# Designing a minibinder for a nuclear transport factor 2 family protein

The target is a nuclear transport factor 2 family protein from Nocardioidaceae.

Target sequence: MTDIEALTARLQRLEDIEAARNMHHVYAEILEEPNAKTVGQLFADDGVLRTPMGDFVGRDDIEGFYAMAFEADTSVKQHLIVNPKVISAEPGLVRLQSYFLYLGRGDDASVIGWGTYDDLIDVSGPDPLFREKTIGIIVGTTLEAGWKKVVQ

Starting minibinder: NELPKEVKELLEKLQKRFGDEFTEEHLRQLLINNKEFLIMMGGNIVRVFLKWLEKIEEEEKEEEVDEETKKSLERYEKVMERIIERAKEAQ

Backbone model:
């Protein structure tokens, strides 16, 4: 392998990782103006969403989950996705693990929570797509109730 | 001894839609297993499910429903069935 080929491979890996990280910004923005079809289009056709409420396979299933979530959700909310860790980075395919912070203004409560994302992101095409997204919840609560030392 | 009004309403609606084999204990498991996720939807997990069921009931009563709304309703029901199945499996 030549020095140029080696440098090109390193640059491609960095570009793949940056594209994957940018997907967190895209996802968070879409959640501010929630639309189940728009969120579903962030997933591959055969993508998988794993949540504490169940697993959803394929874009139609995933849209169903987000449609249900958004229909019930009366809060004005923000998602802050932070501390992404690269778990693997193959050409065009990046796995990230991150934390998220959820802040919501509900009708009757100030809502706060945090958890984890484990994301397998296909960055080989013009727009990144989630192949797999796993959502874990560490804490979901209100500011009034607060939180103390909790073991999941 | 008596369940809060909203909890009783939710249990009755779930039993009507998904059958009498759905018990109060299944409801307790459903709420416990999803509590932290559902609180993030506005702070009241029982009200979240009640609101979702109300939307389904309202759309079923409409004489003319476009194809996108009908497809969306079918997806909501599919998700609810999965959540209920998981509640029955939690022991």

All structures and binding outcomes here are computer predictions, not measurements.

## The faces of helices 3 and 4

Relative to the parent, at this point the starting design, E68L made the predicted interaction weaker. E68, on binder helix 4, had no steady target contact, and the mutant could not be placed reliably on the target. Lost contacts don't explain this result.

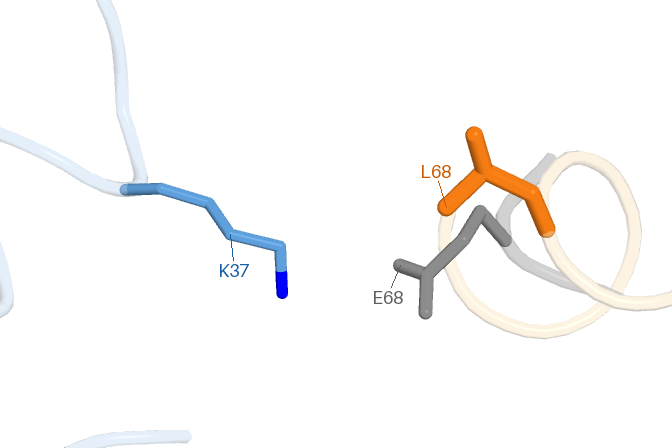
E68L near target K37, with the old side chain in gray, the new one in orange and the target in blue. Throughout, dashed lines are the polar contacts of just the one model drawn; only those that persist from model to model count as bonds in the text.

L38A/R75E/Y76H made the design a far poorer binder in the model, with no dependable pose. In the parent, L38 on helix 2 touched target M53. On helix 4, R75 lay against target D60 and formed a salt bridge with E63, while Y76 covered target A67, M68 and E71. A glutamate facing that acidic patch could well be repelled, though the three substitutions can't be judged separately.

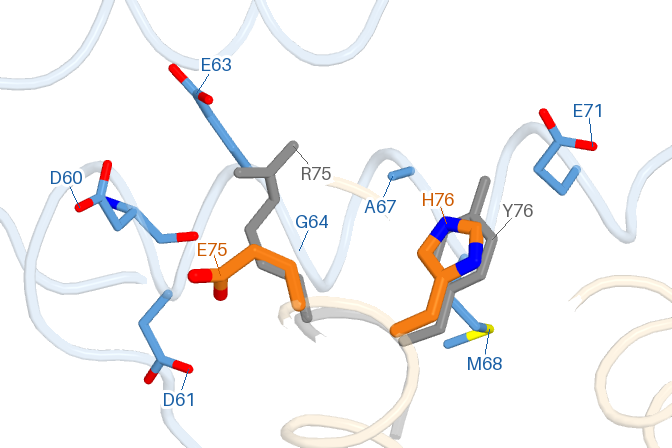
R75E and Y76H beside target D60, E63, A67, M68 and E71.

Our model estimated that E68W diminished binding. Like leucine, tryptophan here left the pose uncertain. Both replace a charge with a hydrophobic group, so the glutamate may help through its charge or by favoring the binder's own fold.

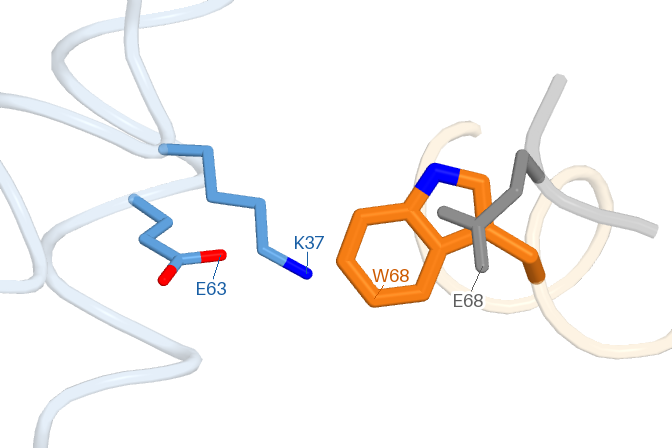
E68W near target K37 and E63.

The predicted outcome for F49K was a large loss against the parent. F49, on helix 3, only grazed target M53, yet the mutant had no convincing pose. The ring may support the binder's hydrophobic packing, a job that suits a charged lysine poorly.

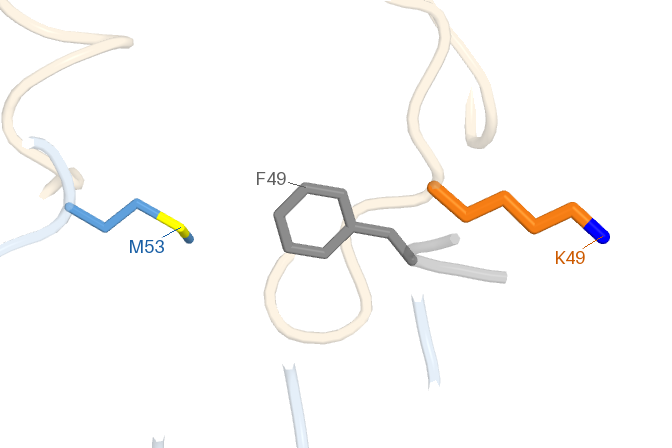
F49K next to target M53.

## Helix 1 and the margins of the interface

Once L14I was introduced, the predicted interaction strengthened greatly, and this mutant became the parent. Neither residue at this helix 1 position contacted the target steadily, and binder Y76 and V79 actually lost their packing on target M68. The contacts don't account for the gain, though a branched side chain might subtly change how the helices sit together.

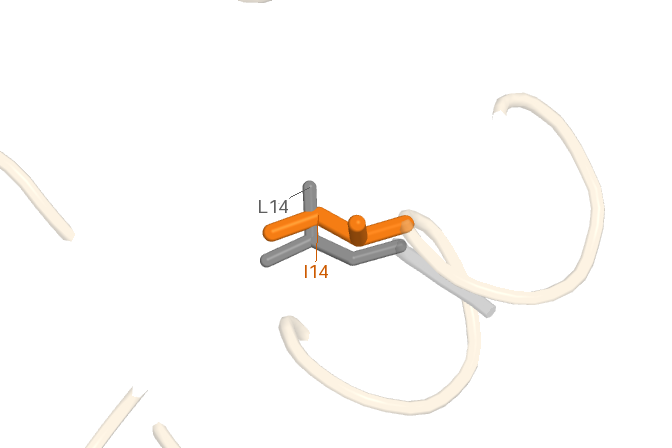
L14I, with the old binder overlaid on the new pose and no target residue close enough to draw.

Compared with this new parent, E36D/V46I/K71R left the modelled interaction about as strong as before. On helix 2, D36 kept the glutamate's packing on target V139 and G140 and added a hydrogen bond to the G140 backbone. R71 on helix 4 gained a salt bridge with target D60, while position 46 on helix 3 remained out of contact. The new polar contacts brought no net benefit, and the substitutions were dropped.

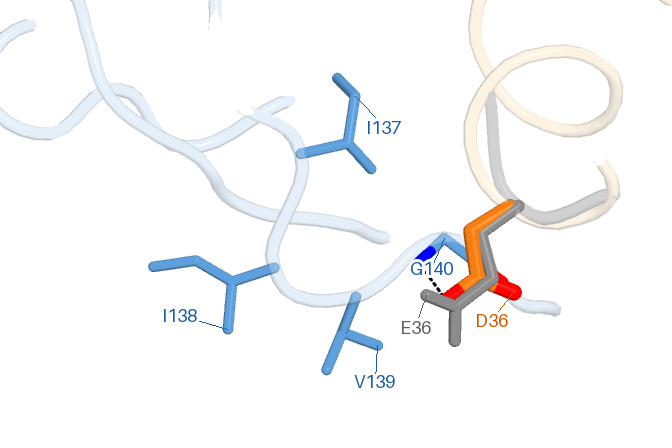
E36D beside target residues I137 to G140.

K55E gave an essentially equivalent binder in the predictions and was not kept. K55, on helix 3, had touched target E71 in the starting design but had no steady partner in this parent. Neither did the glutamate, which may be why reversing the charge mattered so little.

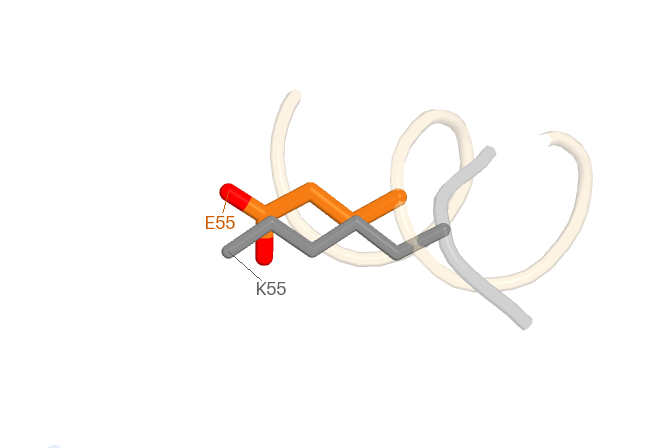
K55E, with no target residue near enough to show.

The model estimated that I84L did not appreciably change binding, so the parent stayed. Neither isomer at this helix 4 position engaged the target, and the loss of binder I45's contact with target M53 appeared to be tolerated.

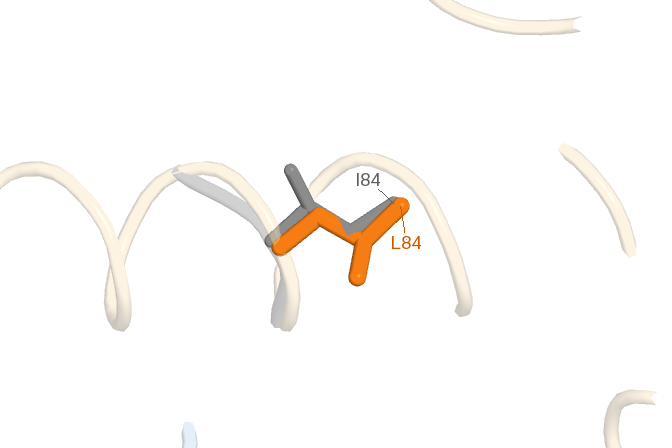
I84L, with no target residue within drawing range.

## Around the target's P52–M53 loop

For R86Q, the computed result was a large loss. From helix 4, R86 had hydrogen-bonded to the backbone of target T51 and P52, rested on M53 and G54, and formed a salt bridge with D55. Glutamine held none of these contacts. It is shorter and neutral, so the site probably depends on arginine's reach, positive charge and multiple hydrogen-bond donors.

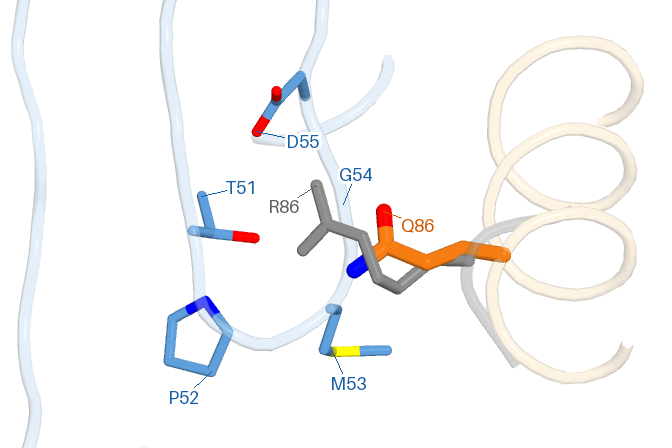
R86Q alongside target T51, P52, M53, G54 and D55.

With N34L/K78E/I83F in place, the predicted interaction weakened sharply and no reliable pose emerged. N34 on helix 2 had touched target M53. On helix 4, K78 had lain against target D61, and I83 against M53, F56 and M68. Repulsion between E78 and D61 is plausible, as is crowding by the larger F83, but neither was tested alone.

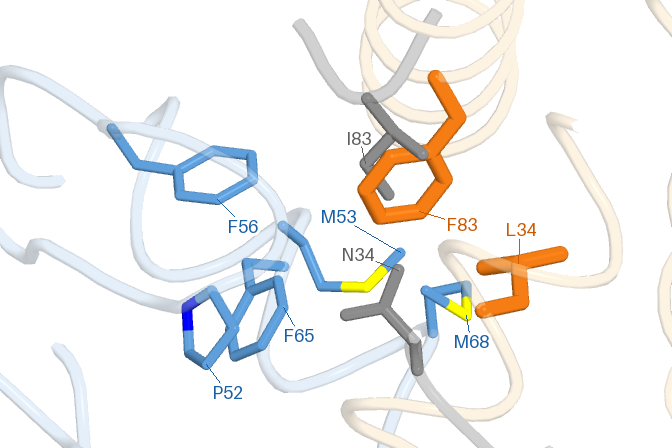
N34L and I83F among target P52, M53, F56, F65 and M68.

L38E made the modelled interaction weaker than the parent's. Leucine's contact with target M53 disappeared, as did the packing of binder E36 on G140, R75 on D60 and I83 on F56. Binder K51 and W52 picked up target E71. A charge beside the nonpolar methionine may have nudged the binder into a less favorable position.

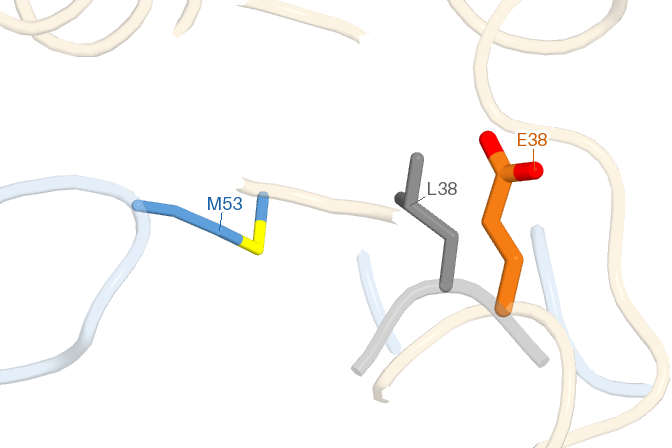
L38E next to target M53.

## Helix 2, from the target's strands to D73

E36R/F37K/I83M produced a much poorer predicted binder, whose placement was uncertain. E36 had rested on target V139 and G140, and I83 on M53, F56 and M68. F37 had nestled among target T51, P52, M53, F65 and I137. A lysine in that largely hydrophobic pocket is a likely culprit, although the other two substitutions may share the blame.

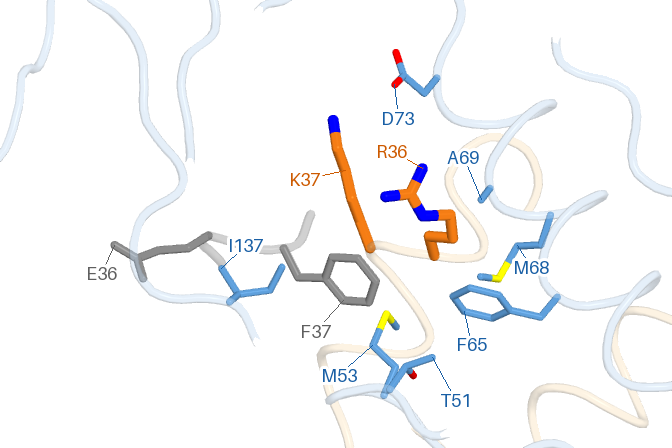
E36R and F37K, overlaid on the earlier design's pose, near target T51, M53, F65, M68 and I137.

Our model estimated that L38I/M41T/K71R boosted binding, and all three were carried into the new parent. T41 kept methionine's backbone-to-backbone hydrogen bond with target D73 and packed on D73 instead of A69. Neither I38 nor R71 contacted the target steadily, but binder E36 gained target I137 and F37 gained M68. Helix 2 may have settled in more snugly, though no single substitution can take the credit. Since I38 also gave up M53, the trouble with L38E was perhaps its charge more than that missing contact.

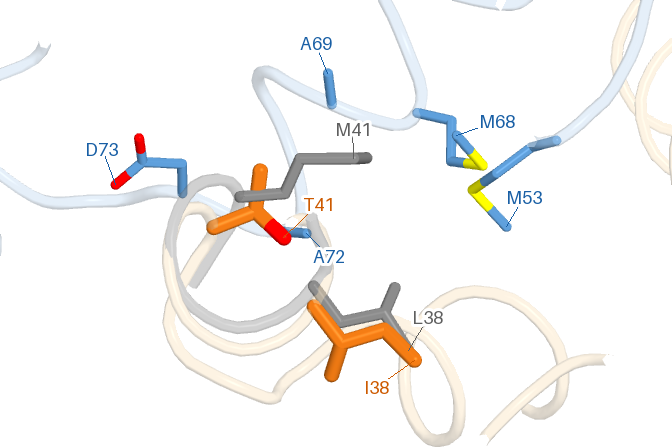
L38I and M41T near target M53, A69, A72 and D73.

Against this parent, the predicted outcome for T41S was a large loss. Serine still touched target D73, but the backbone hydrogen bond was gone. Binder M40 also lost target F100, and I83 lost M68. Serine lacks only threonine's methyl group, so its greater freedom may have loosened a backbone that both threonine and methionine held in place.

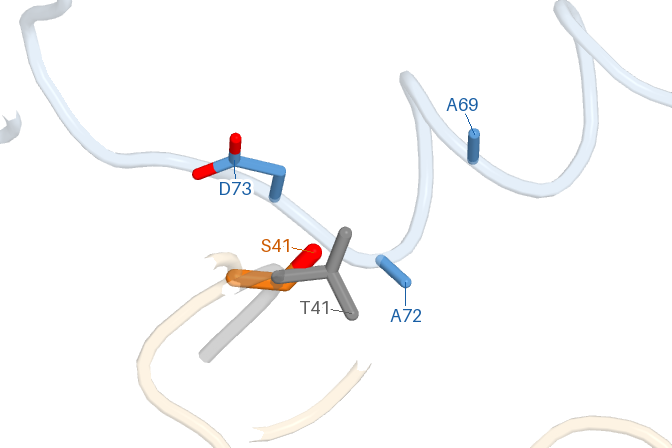
T41S beside target A69, A72 and D73.

When N34W/T41Y/F49W was introduced, the computed interaction weakened. W34 reached beyond target M53 to M68, A69 and A72, and W49 kept the contact that F49 now made with M68. However, Y41 had no steady contact, forfeiting the D73 hydrogen bond. Binder E36 also came away from target V139 and G140, and F37 from M68. The added bulk may have displaced helix 2, though the individual effects are unknown.

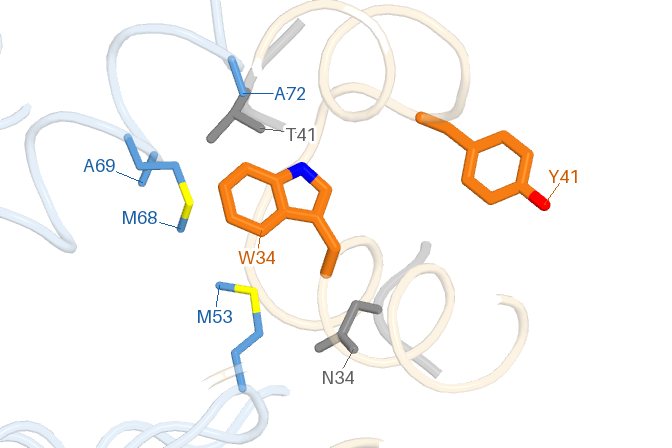
N34W and T41Y, with the old binder overlaid on the new pose, near target M53, M68, A69 and A72.

## What this target wants from a binder

The best design carried L14I/L38I/M41T/K71R. It had a confidently modelled interface and was predicted to bind far better than the start.

Final sequence: NELPKEVKELLEKIQKRFGDEFTEEHLRQLLINNKEFIIMTGGNIVRVFLKWLEKIEEEEKEEEVDEETKRSLERYEKVMERIIERAKEAQ

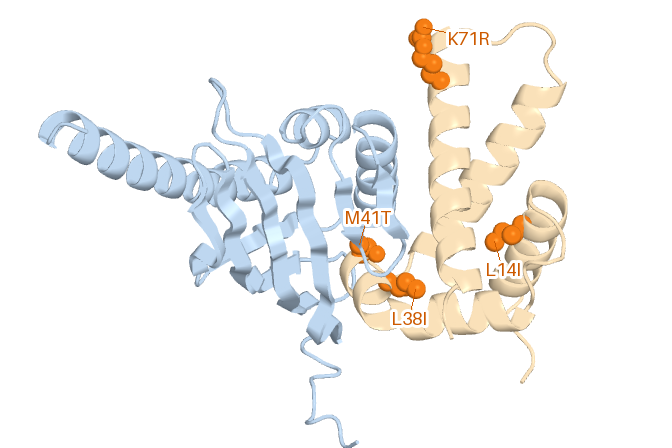
The final complex, with the target in pale blue, the binder in pale orange and the side chains that differ from the start as orange spheres.

The predictions favor a hydrophobic center, with binder F37, I45, F49, W52, V79 and I83 covering target M53, F56, F65 and M68. Binder M40, which was never varied, adds nonpolar packing on target F100, Y102 and I137, plus a backbone hydrogen bond to Y102.

Around that center, the modelled interface pairs positive side chains with the target's acids: binder K51 with E71, R75 with E63, R82 with D61 and R86 with D55. The evidence is strongest for R86, which also grips the backbone of target T51 and P52. At binder position 41, the predictions favor a residue that preserves the backbone bond to target D73, as threonine and methionine did. They also favor I14 and E68, even without steady target contacts.

The models argue against charges at binder positions 38 and 49, serine at 41 and large hydrophobic residues at 68. More tentatively, since these were tested only in combination, they disfavor lysine at 37, acids at 75 and 78, and several larger aromatics added at once.